# Shaping a minibinder against an actinomycete protein

The target is a homeodomain-like domain-containing protein from Actinomycetes, and the sequence used here may be a single domain of it. The binding site centres on a long loop that mixes acidic and hydrophobic residues, together with the helical stretch that follows.

Target sequence: MPEYTPAALARLILSDRARDVVDDAVRLVPTLDDGQRSPGDLLMEALRVRSQVDKLVTAAVLNAREQGASWSEIAVLVGIRTESVTERWLPDEQRWHAGLAQPMREEPGEDLPRLAVPQAAYAPEVYARDLDGWALRHVDEIEHERWRKLGKDPERPVSDGLG

The starting design is a helical minibinder of 84 residues: MVEELERLYREFERELAEAEGDPEAQYQVFKRYLRRLYRLYQEAPEEDKPAYHRFLKAMVRDMIEFQVRNPGYRFDEDFEDRYL

Here is the predicted structure of the unmutated complex.
């Protein structure tokens, strides 16, 4: 079983979080089930999407860090001061590195463990293959043709690009 | 201690096999054995904890494969990292 680098895992997690945003947001589009809903149900679903976007942004920050971006470079992209960026995301990077080293988080007073990093990091091959299928169902013909020109396997748009 | 973990893991695998075709029963098996593994880990001497991490990874990998095959059974609220 190939061992995934932290950079490859960060990239995979970014893909997985992007999928979560799309899958959660698409549930807001149809109106056929509205008769089954309470008045606040769609608001709660929209707030869930916002929460998923927050996780996606964190995954994108960690991916940029694994690719060698400095905190000051990230601050330029976000549009705020470097100190604000580190205050917001440096703890997440520290948790990421600690969790890669120690996969079980101890929580005082709890009888169940927490995974120290997102689930994809524990079975990356399984996630990458599942995401291959998801990407193929959601890509248009223009993007699929671009993949063919990259000299990679266009039927494995996630798993063949990791590494 | 490794022999106890191997025994625990074989017992876990047997119960999963006995619950084949019943995703709800398999889901409960995962939760029970992760809780048992965690309790043993909390009581273990520090020098033994790396072995527990190995069995955790194996069990979590099996949970993830189950989740991919059974999308209605998510472990996220019980076990997912809250921050990342």
């Amino acid at each position: 079983m190939p061992e995934y680098t932290p950079a490859a895992l960060a990239r995979l997690i970014l893909s997985d979080r992007a999928r979560d945003v799309v899958d959660d947001a698409v549930r807001l589009v149809p109106t056929l089930d509205d008769g089954q809903r309470s008045p606040g149900d769609l608001l709660m679903e929209a707030l869930r999407v916002r929460s998923q976007v927050d996780k996606l942004v964190t995954a994108a920050v960690l991916n940029a860090r694994e690719q060698g971006a400095s905190w000051s470079e990230i601050a330029v992209l976000v549009g705020i001061r470097t100190e604000s960026v580190t205050e917001r995301w440096l703890p997440d990077e520290q948790r990421w590195h600690a969790g890669l080293a120690q996969p079980m988080r101890e929580e005082p007073g709890e009888d169940l463990p927490r995974l120290a990093v997102p689930q994809a990091a524990y079975a990356p091959e399984v996630y990458a293959r599942d995401l291959d299928g998801w990407a193929l169902r959601h890509v248009d013909e223009i993007e699929h043709e671009r993949w063919r020109k990259l000299g990679k396997d266009p039927e494995r748009p996630v798993s063949d690009g990791l590494g | 201690m490794v022999e106890e973990l191997e025994r625990l893991y074989r017992e876990f695998e047997r119960e999963l096999a006995e619950a084949e075709g019943d995703p709800e029963a398999q889901y409960q098996v995962f939760k029970r054995y992760l809780r048992r593994l965690y309790r043993l880990y909390q009581e273990a001497p520090e020098e033994d904890k790396p072995a527990y991490h190995r069995f955790l990874k194996a069990m979590v990998r099996d949970m993830i494969e189950f989740q991919v095959r059974n999308p209605g059974y998510r472990f996220d609220e019980d076990f997912e990292d809250r921050y990342l």

All structures here are predictions, and every verdict on binding comes from scoring their interfaces rather than from an experiment. Each mutant is built on and compared with the parent sequence, meaning the best design so far.

## Helices 2 and 3 against the target's loop and helix

The first mutant is Tyr38Arg, in the binder's helix 2. Tyr38 lies against target Asp111, Leu112 and Pro113 and hydrogen-bonds to the backbone of Glu107. The mutant scores level with the parent sequence and is set aside. Arginine keeps the packing, forms a salt bridge with target Glu106 and bonds to the backbone of Glu110, apparently a fair exchange.

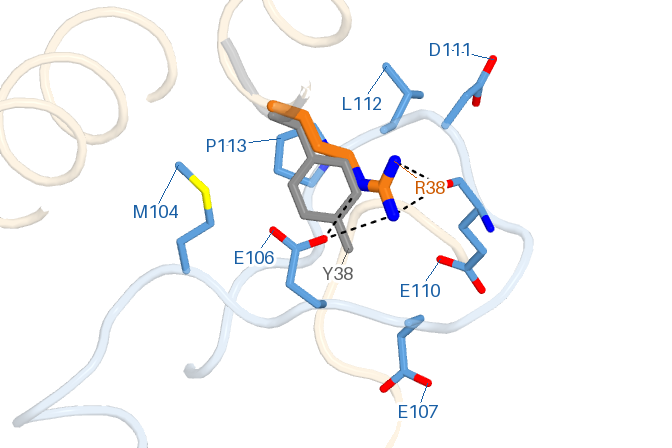
Tyr38Arg, with the old side chain in gray, the new one in orange, and target residues including Glu106, Glu110 and Pro113 in blue. Throughout, dashed lines are the polar contacts of just the one model drawn; the discussion ignores those that don't recur across predictions.

Arg35Tyr/Arg61Ile/Glu65Met alters helices 2 and 3. Binder Arg35 and Arg61 form salt bridges with target Asp111 and Glu125 respectively, while Glu65 touches target Val126. By the model, this mutant is less likely to bind. It has no reliable pose to inspect; losing the salt bridges is a plausible cause, but no single mutation can be blamed.

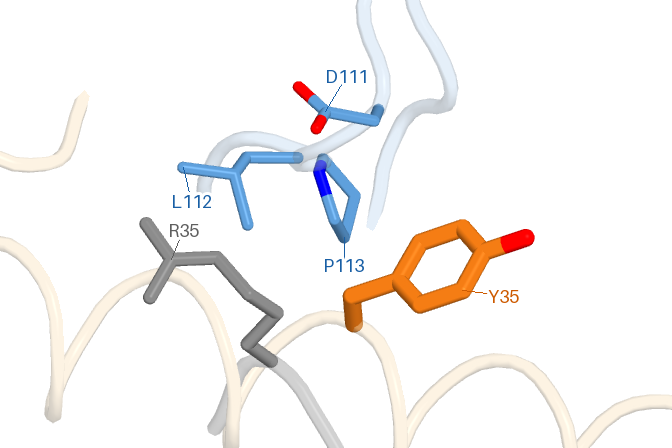
Arg35Tyr beside target Asp111, Leu112 and Pro113.

Glu46Pro replaces a helix 3 residue that has no lasting contact with the target. The modelled interaction is essentially unchanged. Proline also stays clear of the target, and it is probably tolerated because it sits near the start of the helix.

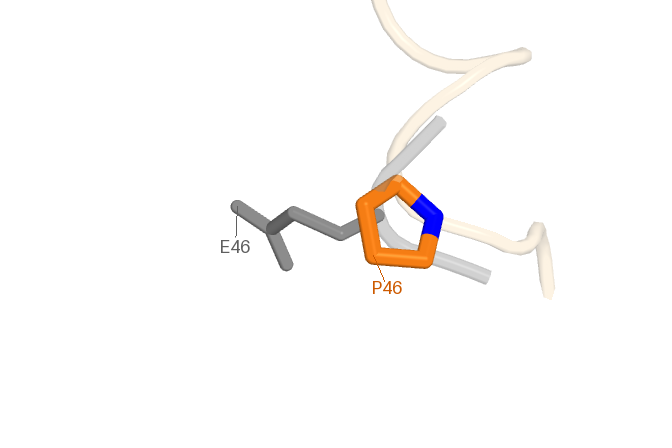
Glu46Pro, with no target residue near enough to draw.

In His53Arg/Val60Ile/Asp81Glu, the outgoing histidine touches target Pro103, the valine meets Leu115 and Tyr122, and the aspartate, in helix 4, pairs with Arg105. The score is about the same. Arg53 now touches target Met104, Ile60 meets Met104 and Leu115, and Glu81 has no steady partner. Gains and losses may be cancelling.

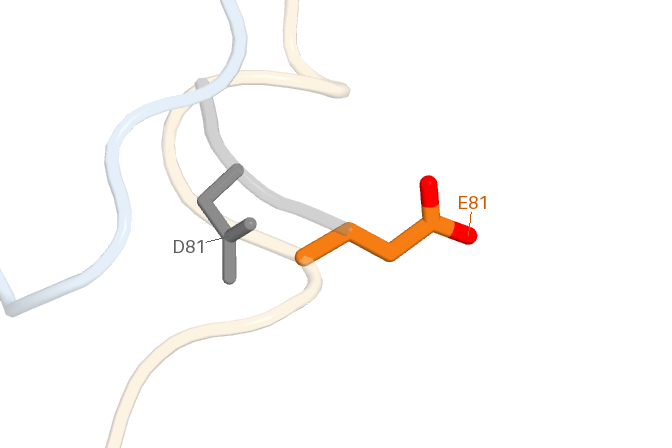
Asp81Glu, with the old binder laid onto the new pose and no target residue close enough to show.

Tyr9Phe/Tyr38Arg/Glu80Phe changes a helix 1 residue outside the interface, the loop-facing tyrosine, and a helix 4 glutamate paired with target Arg17. It scores far below the parent sequence and cannot be placed with confidence. Since Tyr38Arg alone is neutral, suspicion falls on the other mutations or the combination, perhaps through the loss of that charge pair.

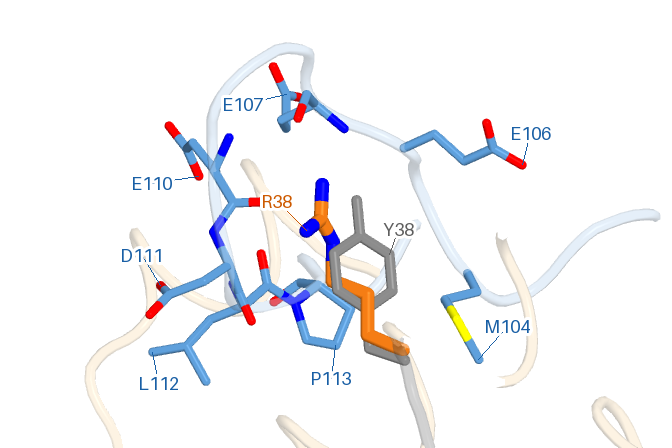
Tyr38Arg laid onto the earlier design's pose, near target Glu106, Asp111, Leu112 and Pro113.

Glu65Tyr puts a ring where the binder's glutamate rests on target Val126. Predicted binding hardly moves. Tyrosine touches the same valine while some packing is rearranged elsewhere, so the extra bulk seems to add little.

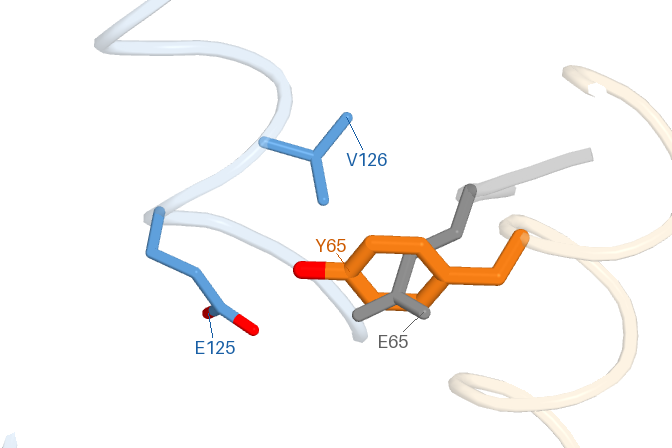
Glu65Tyr next to target Glu125 and Val126.

## Helix 2 and the acidic loop

Tyr38Lys swaps out the ring that lies along target Asp111, Leu112 and Pro113. The model finds this mutant about as likely to bind as the parent sequence. Lysine still touches Leu112 and Pro113, and it hydrogen-bonds to the backbone of Glu107, Glu110 and Leu112. Like arginine, it offers a long carbon stem ending in a hydrogen-bond donor, which may be why it can stand in for tyrosine.

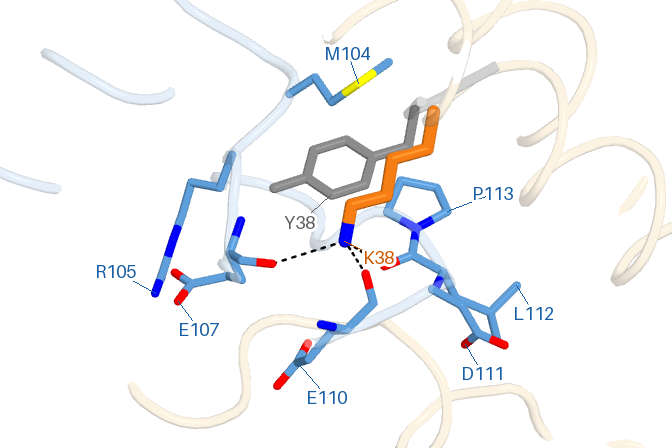
Tyr38Lys among target Glu107, Glu110, Leu112 and Pro113.

A turn along the helix, Gln42Arg lengthens a side chain that only grazes target Glu110. The score stays about level. Arginine makes a hydrogen bond to that residue's backbone, possibly worth little because water can do the same job.

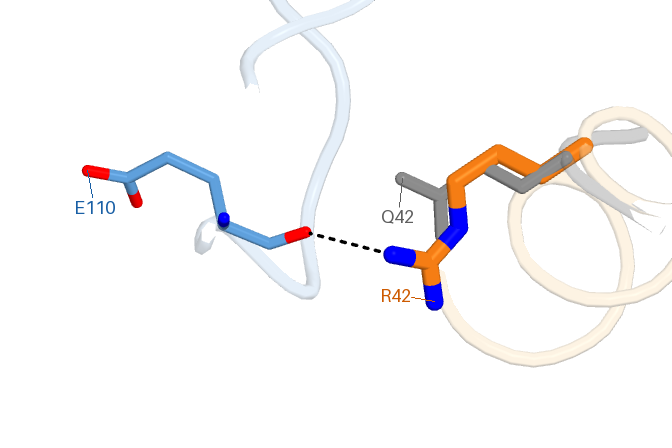
Gln42Arg and target Glu110.

Leu34Tyr/Tyr38Phe/Arg61Met enlarges a leucine touching target Pro113, removes the hydroxyl from the tyrosine bonded to Glu107, and replaces the arginine paired with Glu125. These mutations are predicted to destabilize the complex severely. No dependable pose emerges, so crowding at the loop and lost polar contacts both remain possible explanations.

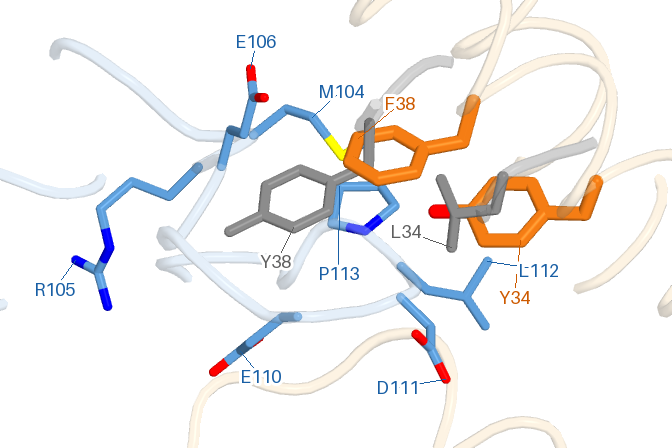
Leu34Tyr and Tyr38Phe near target Met104, Asp111, Leu112 and Pro113.

Tyr38Asp exchanges the tyrosine on the target loop for a short acid. The modelled interaction gets much weaker, and the binder's placement becomes uncertain. Aspartate probably lacks the reach for the old contacts, and it brings negative charge toward target Glu106, Glu110 and Asp111.

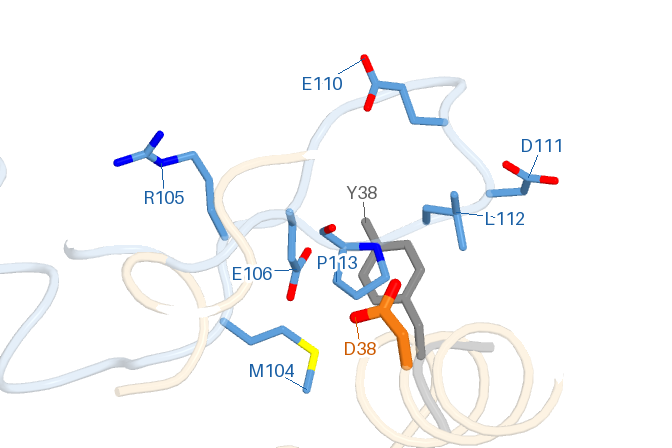
Tyr38Asp laid onto the earlier design's pose, facing target Glu106, Glu110 and Asp111.

## Helix 3, the loop after it and neighbouring helix 2

The parent sequence is still the starting design for His53Arg/Glu65Ala/Pro71Arg. Binder His53 touches target Pro103 and Glu65 touches Val126, while Pro71, in the loop after helix 3, has no steady partner. This mutant scores above the parent sequence and takes its place.

The pose shifts, and Arg71 forms a salt bridge with target Asp130, despite lying near the like-charged Arg19. Ala65 keeps the Val126 contact, Arg53 has no stable contact, and binder Val68 now reaches target Tyr127. The new salt bridge is an appealing explanation, but no mutant tests it alone.

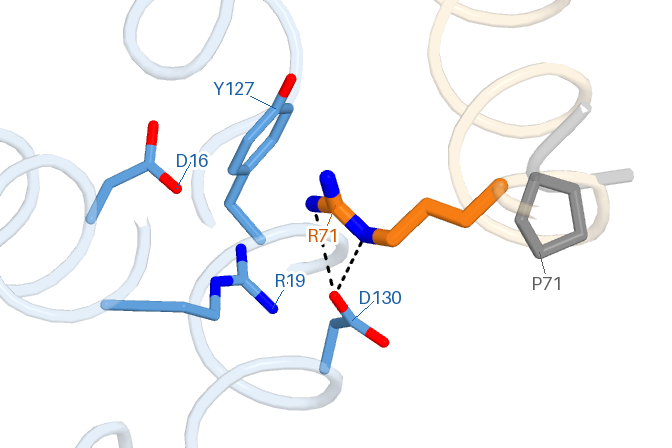
Pro71Arg with target Asp16, Arg19, Tyr127 and Asp130.

Val60Ile adds a carbon to a helix 3 residue that touches target Met104 in the shifted pose. The mutation is predicted to stabilize the complex and is carried forward. Ile60 reaches target Tyr122, while binder Arg53 and Leu56 settle against Met104, suggesting a better-filled hydrophobic patch. The same mutation was part of a neutral triple mutant earlier, so its benefit may depend on the pose or the accompanying changes.

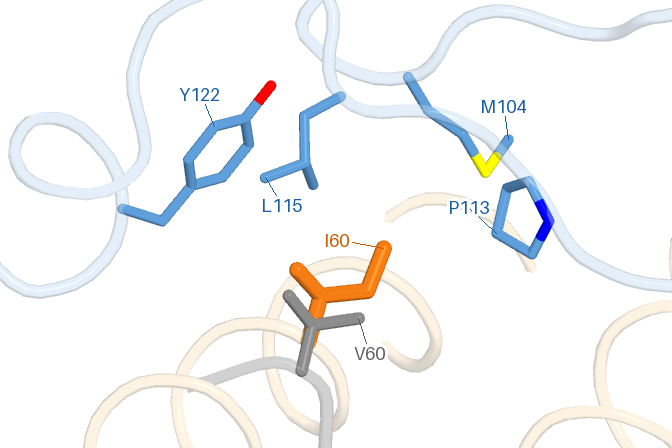
Val60Ile among target Met104, Pro113, Leu115 and Tyr122.

Back on helix 2, Tyr38Leu replaces a ring that now lies against target Glu106, Asp111, Leu112 and Pro113. By the model, the mutant is far less likely to bind, and tyrosine stays. Leucine retains the hydrophobic partners, Leu112 and Pro113, but loses the acidic ones. Together with the earlier arginine, lysine and aspartate results, this suggests that the position needs both length and a polar tip able to donate hydrogen bonds.

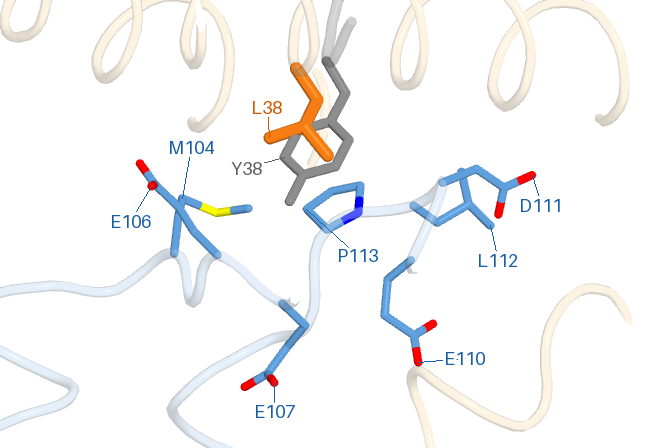
Tyr38Leu against target Glu106, Asp111, Leu112 and Pro113.

Gln67Trp introduces a large ring where helix 3 only brushes target Gln119 and Tyr127. The modelled interaction is much the same, and the mutation is not kept. Tryptophan finds no consistent contact, so its added surface apparently goes unused.

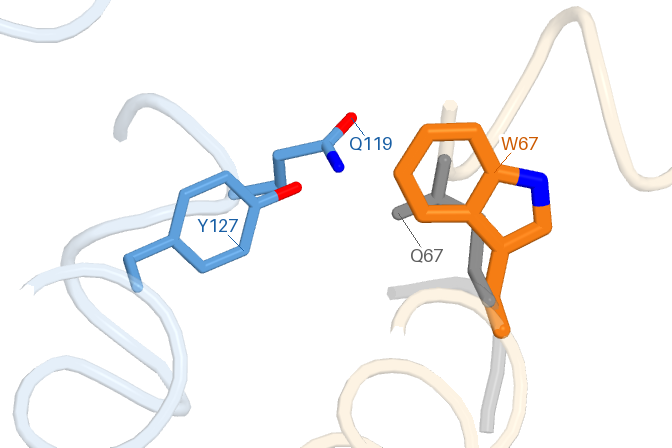
Gln67Trp near target Gln119 and Tyr127.

Ile64Met changes a branched helix 3 residue nestled among target Gln119, Tyr122, Ala123 and Tyr127. The modelled interaction gets stronger, and methionine is retained. It touches only Gln119 and Tyr127, so local contacts do not explain the gain. Its flexibility may let the nearby binder loop adjust, since Arg71 now leans on target Arg19 and Arg74 on target Arg27, although these are like charges.

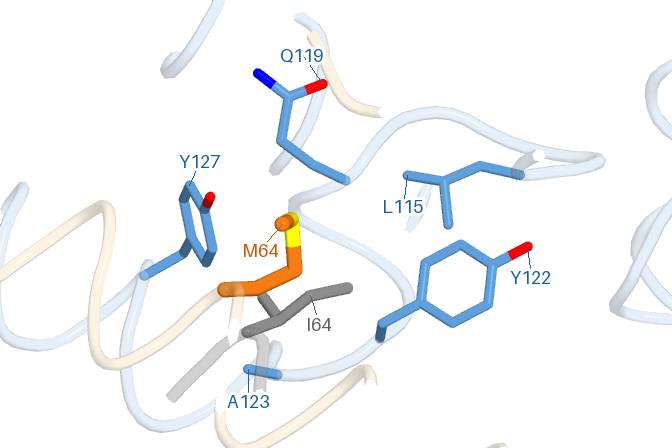
Ile64Met with target Gln119, Tyr122, Ala123 and Tyr127.

## The whole interface

The best design carries His53Arg/Val60Ile/Ile64Met/Glu65Ala/Pro71Arg. It scores far above the starting design, and its interface is predicted with confidence.

Final sequence: MVEELERLYREFERELAEAEGDPEAQYQVFKRYLRRLYRLYQEAPEEDKPAYRRFLKAMIRDMMAFQVRNRGYRFDEDFEDRYL

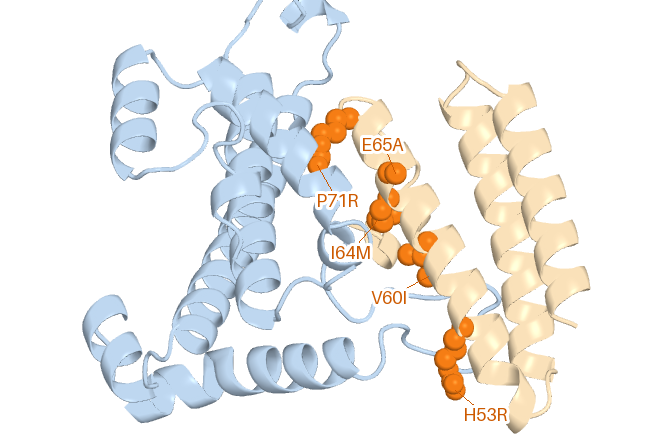
The final complex, with the target in pale blue, the binder in pale orange, and side chains that differ from the start as orange spheres.

At the target's acidic loop, the predictions favor a long side chain with a hydrogen-bond donor at binder position 38. Tyrosine serves throughout, and arginine or lysine matches it in the starting design. Along helix 3 they favor medium-sized hydrophobic residues, each supported by a single mutation: Ile60, which ends up against target Met104, Leu115 and Tyr122, and Met64 against Gln119 and Tyr127.

Complementary charges surround this core. In the final model, binder Arg35 pairs with target Asp111, Arg61 with Glu125, Arg71 with Asp16 and Asp130, and Glu80 with Arg48. These look worth keeping, though each is tested only alongside other mutations.

Large rings at binder positions 65 and 67 bring no predicted benefit. The clearest changes to avoid are at position 38, where either aspartate or leucine sharply weakens the modelled interaction.